# Mutating a minibinder against a HEPN domain-containing protein

The target is a HEPN domain-containing protein from the Patescibacteria group.

Target sequence: MKNYENLNPTKEEITTLIESAEGRIKSAKVLLKEQQYRDAISRSYYAFLDAAKALLLTKGKTAKTHEGVLSLFGLEFGKSGEVPKELFRFYKRVKKDREEADYEFLRKFSKSETEEAIKMAEKFVSFIGKKIET

Starting binder sequence: DISDEDEDFVINVPFLLFLILSDEDDEDVEDDRREAREKLARATPKRIEMVRFEARQFGPDFLEVFEELQ

In silico complex, binder last:
Amino acid sequence: MKNYENLNPTKEEITTLIESAEGRIKSAKVLLKEQQYRDAISRSYYAFLDAAKALLLTKGKTAKTHEGVLSLFGLEFGKSGEVPKELFRFYKRVKKDREEADYEFLRKFSKSETEEAIKMAEKFVSFIGKKIET
Amino acid sequence: DISDEDEDFVINVPFLLFLILSDEDDEDVEDDRREAREKLARATPKRIEMVRFEARQFGPDFLEVFEELQ
Repeated sequence: MKNYENLNPTKEEITTLIESAEGRIKSAKVLLKEQQYRDAISRSYYAFLDAAKALLLTKGKTAKTHEGVLSLFGLEFGKSGEVPKELFRFYKRVKKDREEADYEFLRKFSKSETEEAIKMAEKFVSFIGKKIET
Repeated sequence: DISDEDEDFVINVPFLLFLILSDEDDEDVEDDRREAREKLARATPKRIEMVRFEARQFGPDFLEVFEELQ
């Protein structure tokens, strides 16, 4: 009986990932309000990651690394035109911001940069959520 | 045998090629070119051949940019 969950985990996982993405945006906004810009950017990035994983699962696809998720997502949905190129640029940009936040201690993030990252994540997650519903 | 990192590489570079070909006058395209060049410069011959096969499948323009970046 332990294999019956593998028959339907995709739908539950998709729902969980979208809810997680939405939750990360809420957390990023709280962190922004508290002037925790590096942490807010990190949460914004994970919103992209979770939403991208969710959409890939609608096509039965997964990737094992953060770079793999971005690239597979871009190739799967960019060539088809299903997802506007602008959103891949947002995703790639905020992923780079998060890497700088994690590994470049002298890099300082402004309120404005952080607000932009959150706004980009909101647009991405909103689009993906609507895409999954259709 | 193909490793997880090899599979990622085979997808990552074509995605960068897609971005480069999709936009002509963008500072992000310059970054994408640099990133792809760095990845290819560090790549094993095995990875180079894997990406060449993928680029060929995507089209002659992908293959052309791929060869330029080396």

All structures here are computed rather than measured, so every effect on binding is a prediction.

## The middle of helix 1 and helix 3

Phe15Leu seems to diminish predicted affinity sharply relative to the starting design. The binder's Phe15, midway along helix 1, rests against target Leu70, Ser71, Gly74 and Leu75, whereas the mutant has no reliable placement on the target. Glycine leaves a hollow in a helix surface, and a broad aromatic ring probably covers the one at target Gly74 better than leucine can.

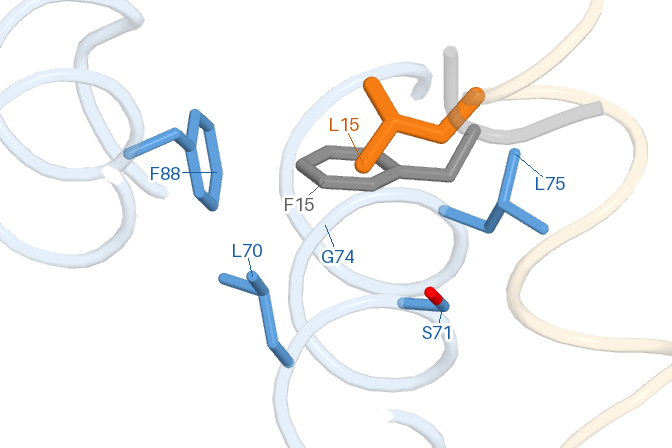
Phe15Leu is overlaid on the earlier pose, with the old side chain gray, the new one orange, and target Leu70, Ser71, Gly74, Leu75 and Phe88 blue. Each close-up shows one of several predicted models, with close polar atoms joined by dashes; the text follows the consensus of the predictions, so the two can differ.

Predicted engagement of the target wanes with Phe15His/Ser22Trp. In the starting binder, Ser22 lies against target Lys85 and shares a backbone hydrogen bond with it. The mutant's docking is too uncertain to show new contacts. Histidine may be too polar for the ring's site, or tryptophan too bulky near the end of helix 1, but the effects cannot be separated.

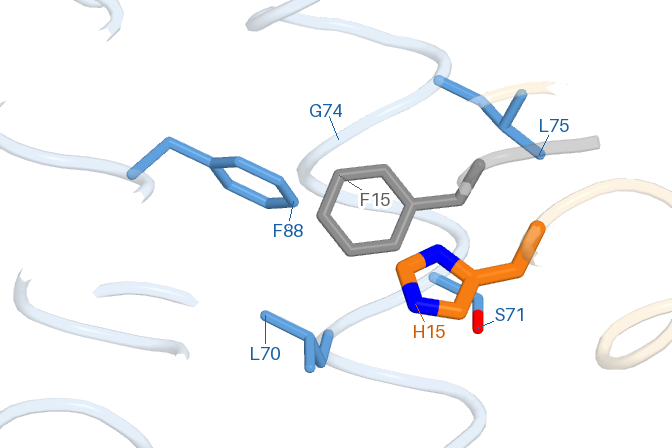
Phe15His is shown with target Leu70, Ser71, Gly74, Leu75 and Phe88.

Set against the running best, still the starting design, the Phe53Glu mutant is predicted to be inferior in binding. The binder's Phe53, in helix 3, has no lasting contact with the target, yet the mutant lacks a well-defined binding mode. The contacts do not explain this; perhaps a charge here disturbs the binder's own packing.

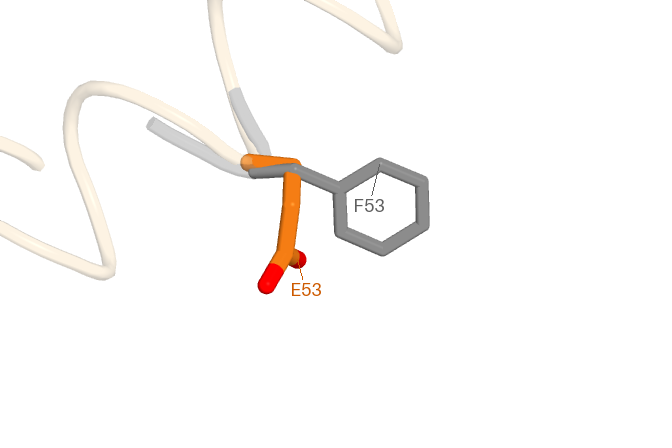
Phe53Glu is overlaid on the earlier pose, with no target residue near enough to draw.

Owing to Pro14Ala/Asp23Ser/Phe58Met, the modelled complex strengthens greatly. Originally the binder's Pro14 leans on target Leu75, and its Phe58, in helix 3, on target Leu75 and Lys79; alanine and methionine only graze those partners. In the loop after helix 1, Asp23Ser trades a salt bridge to target Lys85 for a hydrogen bond to target Arg89, which also gains a salt bridge from binder Asp28.

Removing a proline may regularize helix 1, and the new arrangement around the arginine may help, but no single mutation can take the credit. All three are carried forward in the new running best.

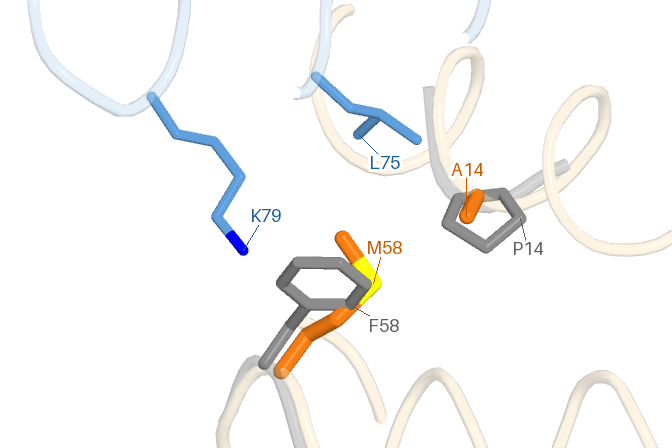
Phe58Met and Pro14Ala are shown with target Leu75 and Lys79.

Under Ala14Arg, predicted binding is far worse. Where the binder's Ala14 just brushes target Leu75, arginine leaves the complex without a dependable geometry. Alanine and the earlier proline are both compact and nonpolar, so a long, charged chain is plausibly a poor neighbour for that leucine.

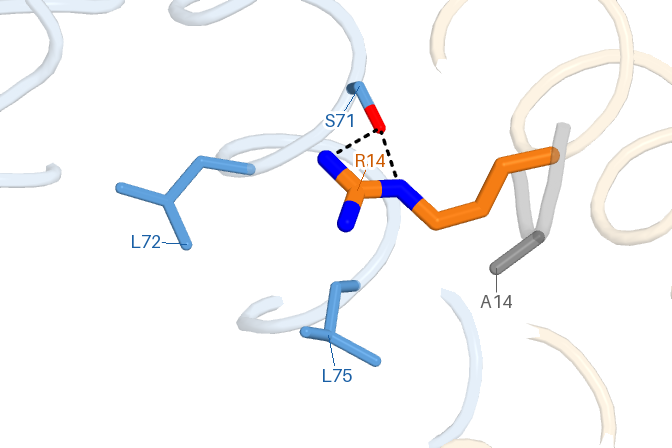
Ala14Arg is shown with target Ser71, Leu72 and Leu75.

## Helices 1 and 2 along the target surface

Ile11Arg/Glu24Asp/Lys39Phe appears to cut computed affinity severely. The binder's Ile11 sits against target Gly68, Ser71 and Leu72, while arginine lies along Leu72 and Leu75 instead. Lys39Phe removes a salt bridge from helix 2 to target Glu67, and loop position 24 has no steady partner with either acid. Binder Phe18 also loses its packing against target Lys79. Either the charge on a nonpolar patch or the missing salt bridge could account for the decline.

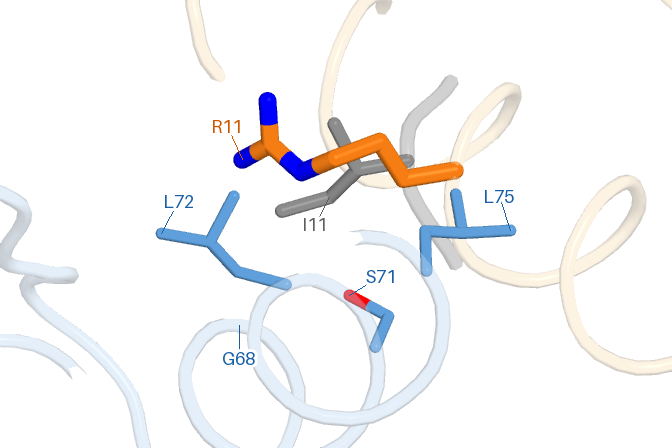
Ile11Arg is shown with target Gly68, Ser71, Leu72 and Leu75.

Engagement by the Leu19Ile/Asp28His mutant is predicted to fall steeply. In the running best, Leu19 on helix 1 lies against target Arg89 and Lys92, and Asp28 on helix 2 pairs with the same arginine. No trustworthy arrangement emerges for the mutant. Isoleucine branches closer to the backbone and histidine gives up the negative charge, so either could loosen the hold on target Arg89.

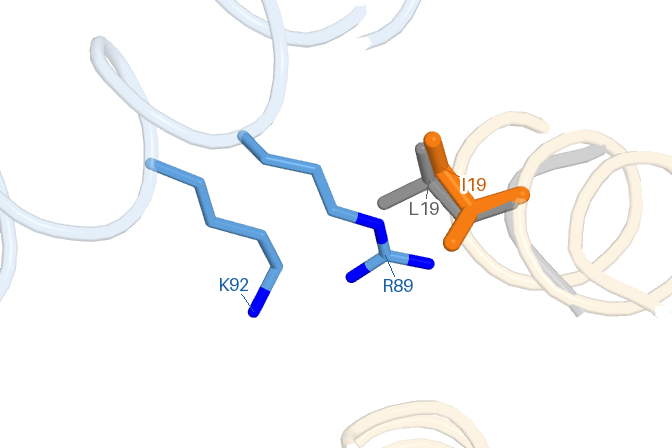
Leu19Ile is shown with target Arg89 and Lys92.

Compared with the running best, the Lys39Arg mutant proves far inferior in modelled binding. Arginine keeps the salt bridge to target Glu67, so the local contact does not explain the result. Farther away, binder Asp8 loses its hydrogen bond to target Thr65 and binder Phe18 comes off target Lys79, although binder Ala14 settles onto target Leu75. The larger guanidinium group may nudge the whole binder out of position.

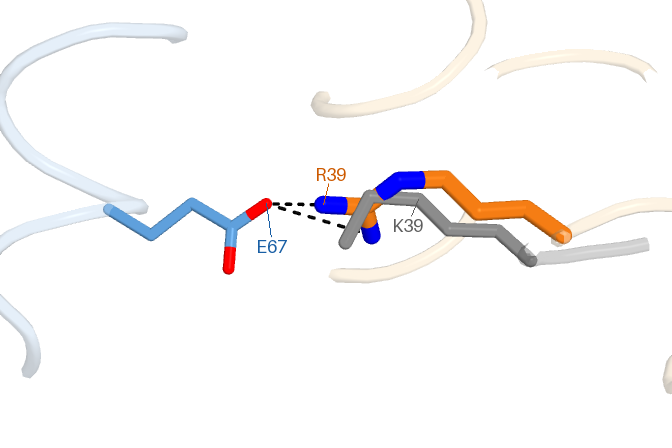
Lys39Arg is shown with target Glu67.

## The nonpolar face of helix 1

With Leu19Met, the complex is expected to weaken. Methionine keeps leucine's contact with target Arg89 but exchanges target Lys92 for Phe88, and binder Phe15 now reaches that lysine. Arginine and lysine have long aliphatic stems that can serve as a hydrophobic surface, and leucine may fit against them more snugly than the flexible, unbranched methionine.

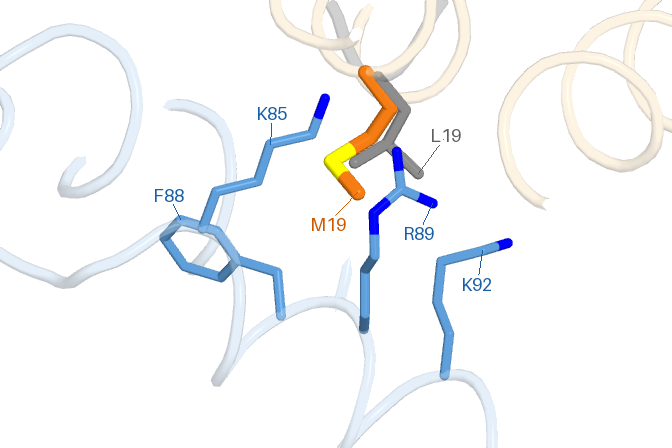
Leu19Met is shown with target Lys85, Phe88, Arg89 and Lys92.

Under Ile11Asn/Ser22Gln, computed binding is much poorer. Asparagine leaves isoleucine's site at target Gly68, Ser71 and Leu72 for Leu75, while glutamine rests on target Lys85 without serine's backbone hydrogen bond. Binder Asp8 and Asn12 lose their hydrogen bonds to target Thr65 and Glu67, respectively.

New contacts, including binder Glu54 and Met58 with target Lys79, do not compensate. The pattern suggests that the binder tilts and lifts the start of helix 1, though either mutation could be responsible.

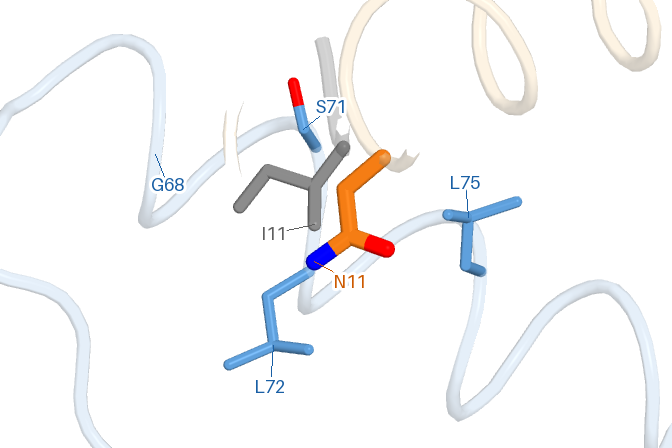
Ile11Asn is shown with target Gly68, Ser71, Leu72 and Leu75.

Phe15Leu, now made on the Pro14Ala/Asp23Ser/Phe58Met background, seems to lower predicted affinity drastically. Here the ring touches target Phe88 as well as Leu70, Ser71, Gly74 and Leu75, and with leucine the binder again finds no convincing position. The same result on two backgrounds argues that hydrophobicity alone is insufficient, and that the site favors the ring's size and flatness.

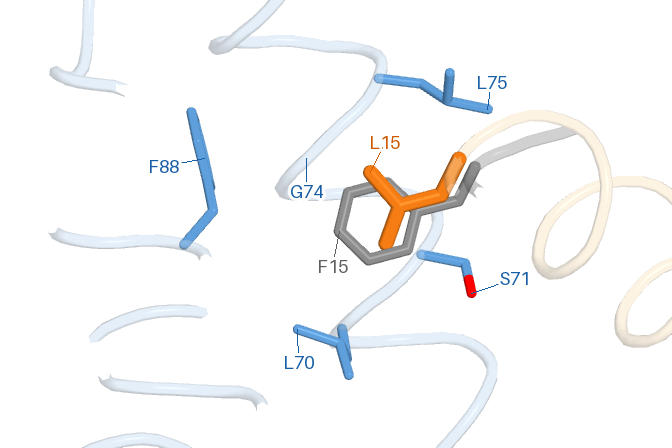
Phe15Leu is shown with target Leu70, Ser71, Gly74, Leu75 and Phe88.

Modelled engagement of the target drops heavily with Leu19Phe. Leucine's fit against target Arg89 and Lys92 gives way to a complex too uncertain to interpret. A rigid ring may be too large for this space. Taken with the methionine result, this suggests that binder position 19 depends on shape as well as nonpolar character.

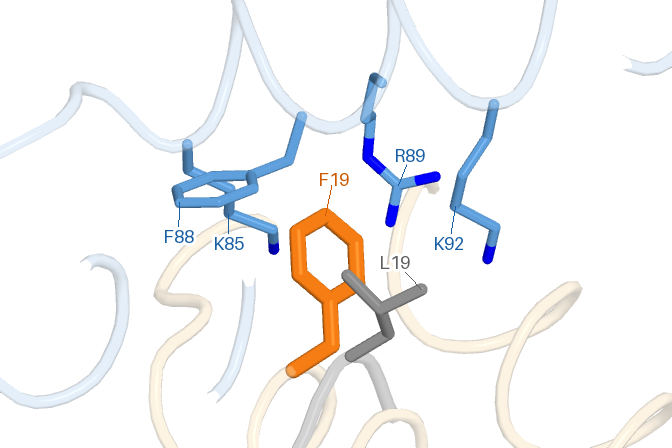
Leu19Phe is shown with target Lys85, Phe88, Arg89 and Lys92.

When the Ile11Leu mutant is set against the running best, its predicted binding is essentially indistinguishable. Leucine covers target Gly68, Ser71 and Leu72 just as isoleucine does, whereas arginine and asparagine both shift toward target Leu75 in their mutants. The site apparently accepts an aliphatic chain of this size with either branching. The running best keeps Ile11.

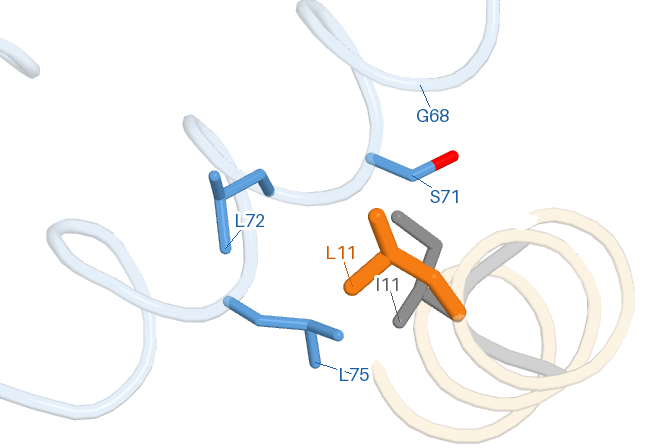
Ile11Leu is shown with target Gly68, Ser71, Leu72 and Leu75.

## Around target Arg89

Owing to Asp28Glu, the predicted complex strengthens. Like aspartate, glutamate lies against target Arg89 and forms a salt bridge with it, so the gain involves no new partner. The extra methylene may let the carboxylate reach from helix 2 with less strain. Glu28 is carried forward in the new running best.

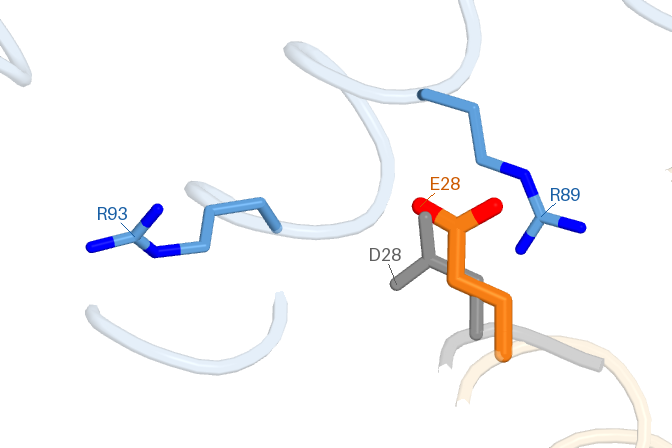
Asp28Glu is shown with target Arg89 and Arg93.

Under Leu19Met/Glu28Val, binding is expected to be far worse. The binder's Leu19 now touches target Phe88, Arg89 and Lys92, of which methionine retains only Arg89. Valine cannot form glutamate's salt bridge and scarcely reaches that arginine. Leu19Met alone carries a smaller predicted penalty, which suggests that losing the acid adds to the cost, although the two backgrounds differ.

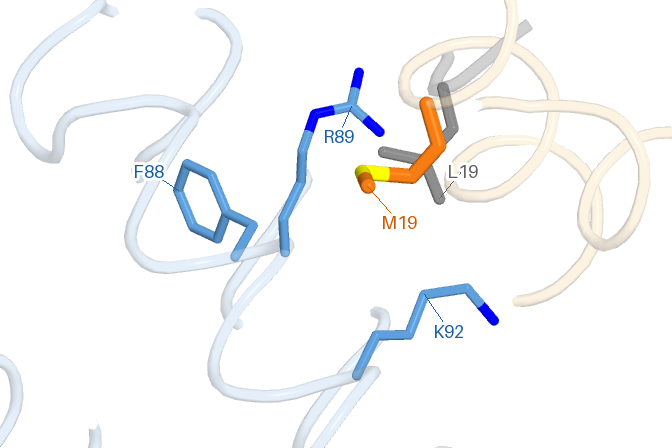
Leu19Met is shown with target Phe88, Arg89 and Lys92.

## The N-terminal turns of helix 1

Glu5Asp/Asp8Glu seems to enhance predicted affinity. The binder's Glu5 has no regular partner on the target, but Asp5 forms a salt bridge with target Lys64. Binder Glu8 preserves aspartate's hydrogen bond and packing with target Thr65, and also reaches target Gly68, touching it and hydrogen-bonding to its backbone. Elsewhere, binder Leu19 gains a backbone hydrogen bond with target Arg89.

Net charge is unchanged, so better placement of the carboxylates is a likely reason, though neither mutation is tested alone. Both are kept.

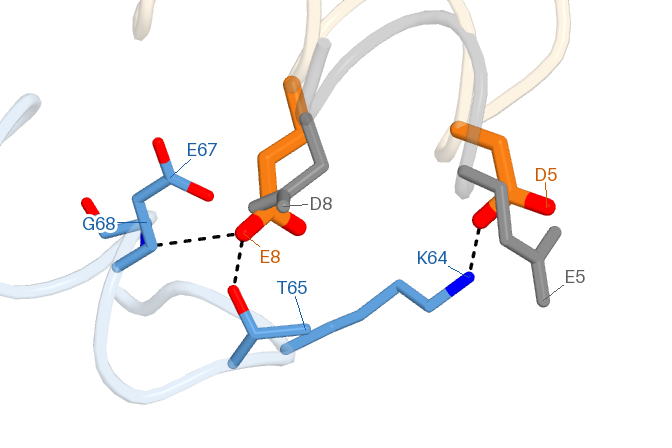
Asp8Glu and Glu5Asp are shown with target Lys64, Thr65, Glu67 and Gly68.

## The whole interface

The best design overall carries Glu5Asp/Asp8Glu/Pro14Ala/Asp23Ser/Asp28Glu/Phe58Met. It is predicted to bind far better than the starting design, and its interface is modelled with confidence.

Final binder sequence: DISDDDEEFVINVAFLLFLILSSEDDEEVEDDRREAREKLARATPKRIEMVRFEARQMGPDFLEVFEELQ

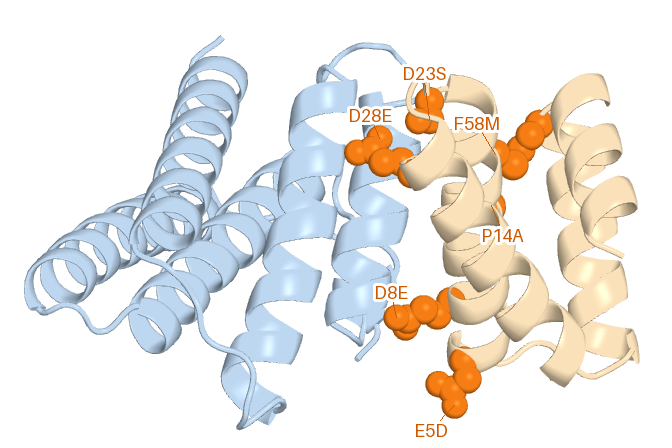
The final complex is shown with the target pale blue, the binder pale orange, and side chains that differ from the start as orange spheres.

The predictions favor a helix with a nonpolar face centred on Phe15, whose ring covers target Gly74 and its neighbours. On one side, binder position 11 takes isoleucine or leucine against target Ser71 and Leu72. On the other, position 19 prefers leucine against target Phe88, Arg89 and Lys92. Binder Phe18 extends this face and Asn12 hydrogen-bonds to target Ser71, though neither is varied.

Around that face, the favored designs meet the target's basic residues with acids: Asp5 for target Lys64, Glu28 for target Arg89, and the untested Asp32 and Glu35 for target Lys92. Binder Glu8, Ser22 and Ser23 supply hydrogen bonds, and Lys39 pairs with target Glu67. Side-chain geometry appears to matter even at constant charge, with glutamate preferred to aspartate at 28 and lysine to arginine at 39. Ala14, Ser23 and Met58 are supported as a group.

In the binder, the predictions argue against leucine at 15, methionine or phenylalanine at 19, arginine at 14, and glutamate at 53, even though that position has no steady target contact. With less certainty, because the mutations come in combinations, they also disfavor polar residues at 11 and 15, larger ones at 22, and loss of the acid at 28.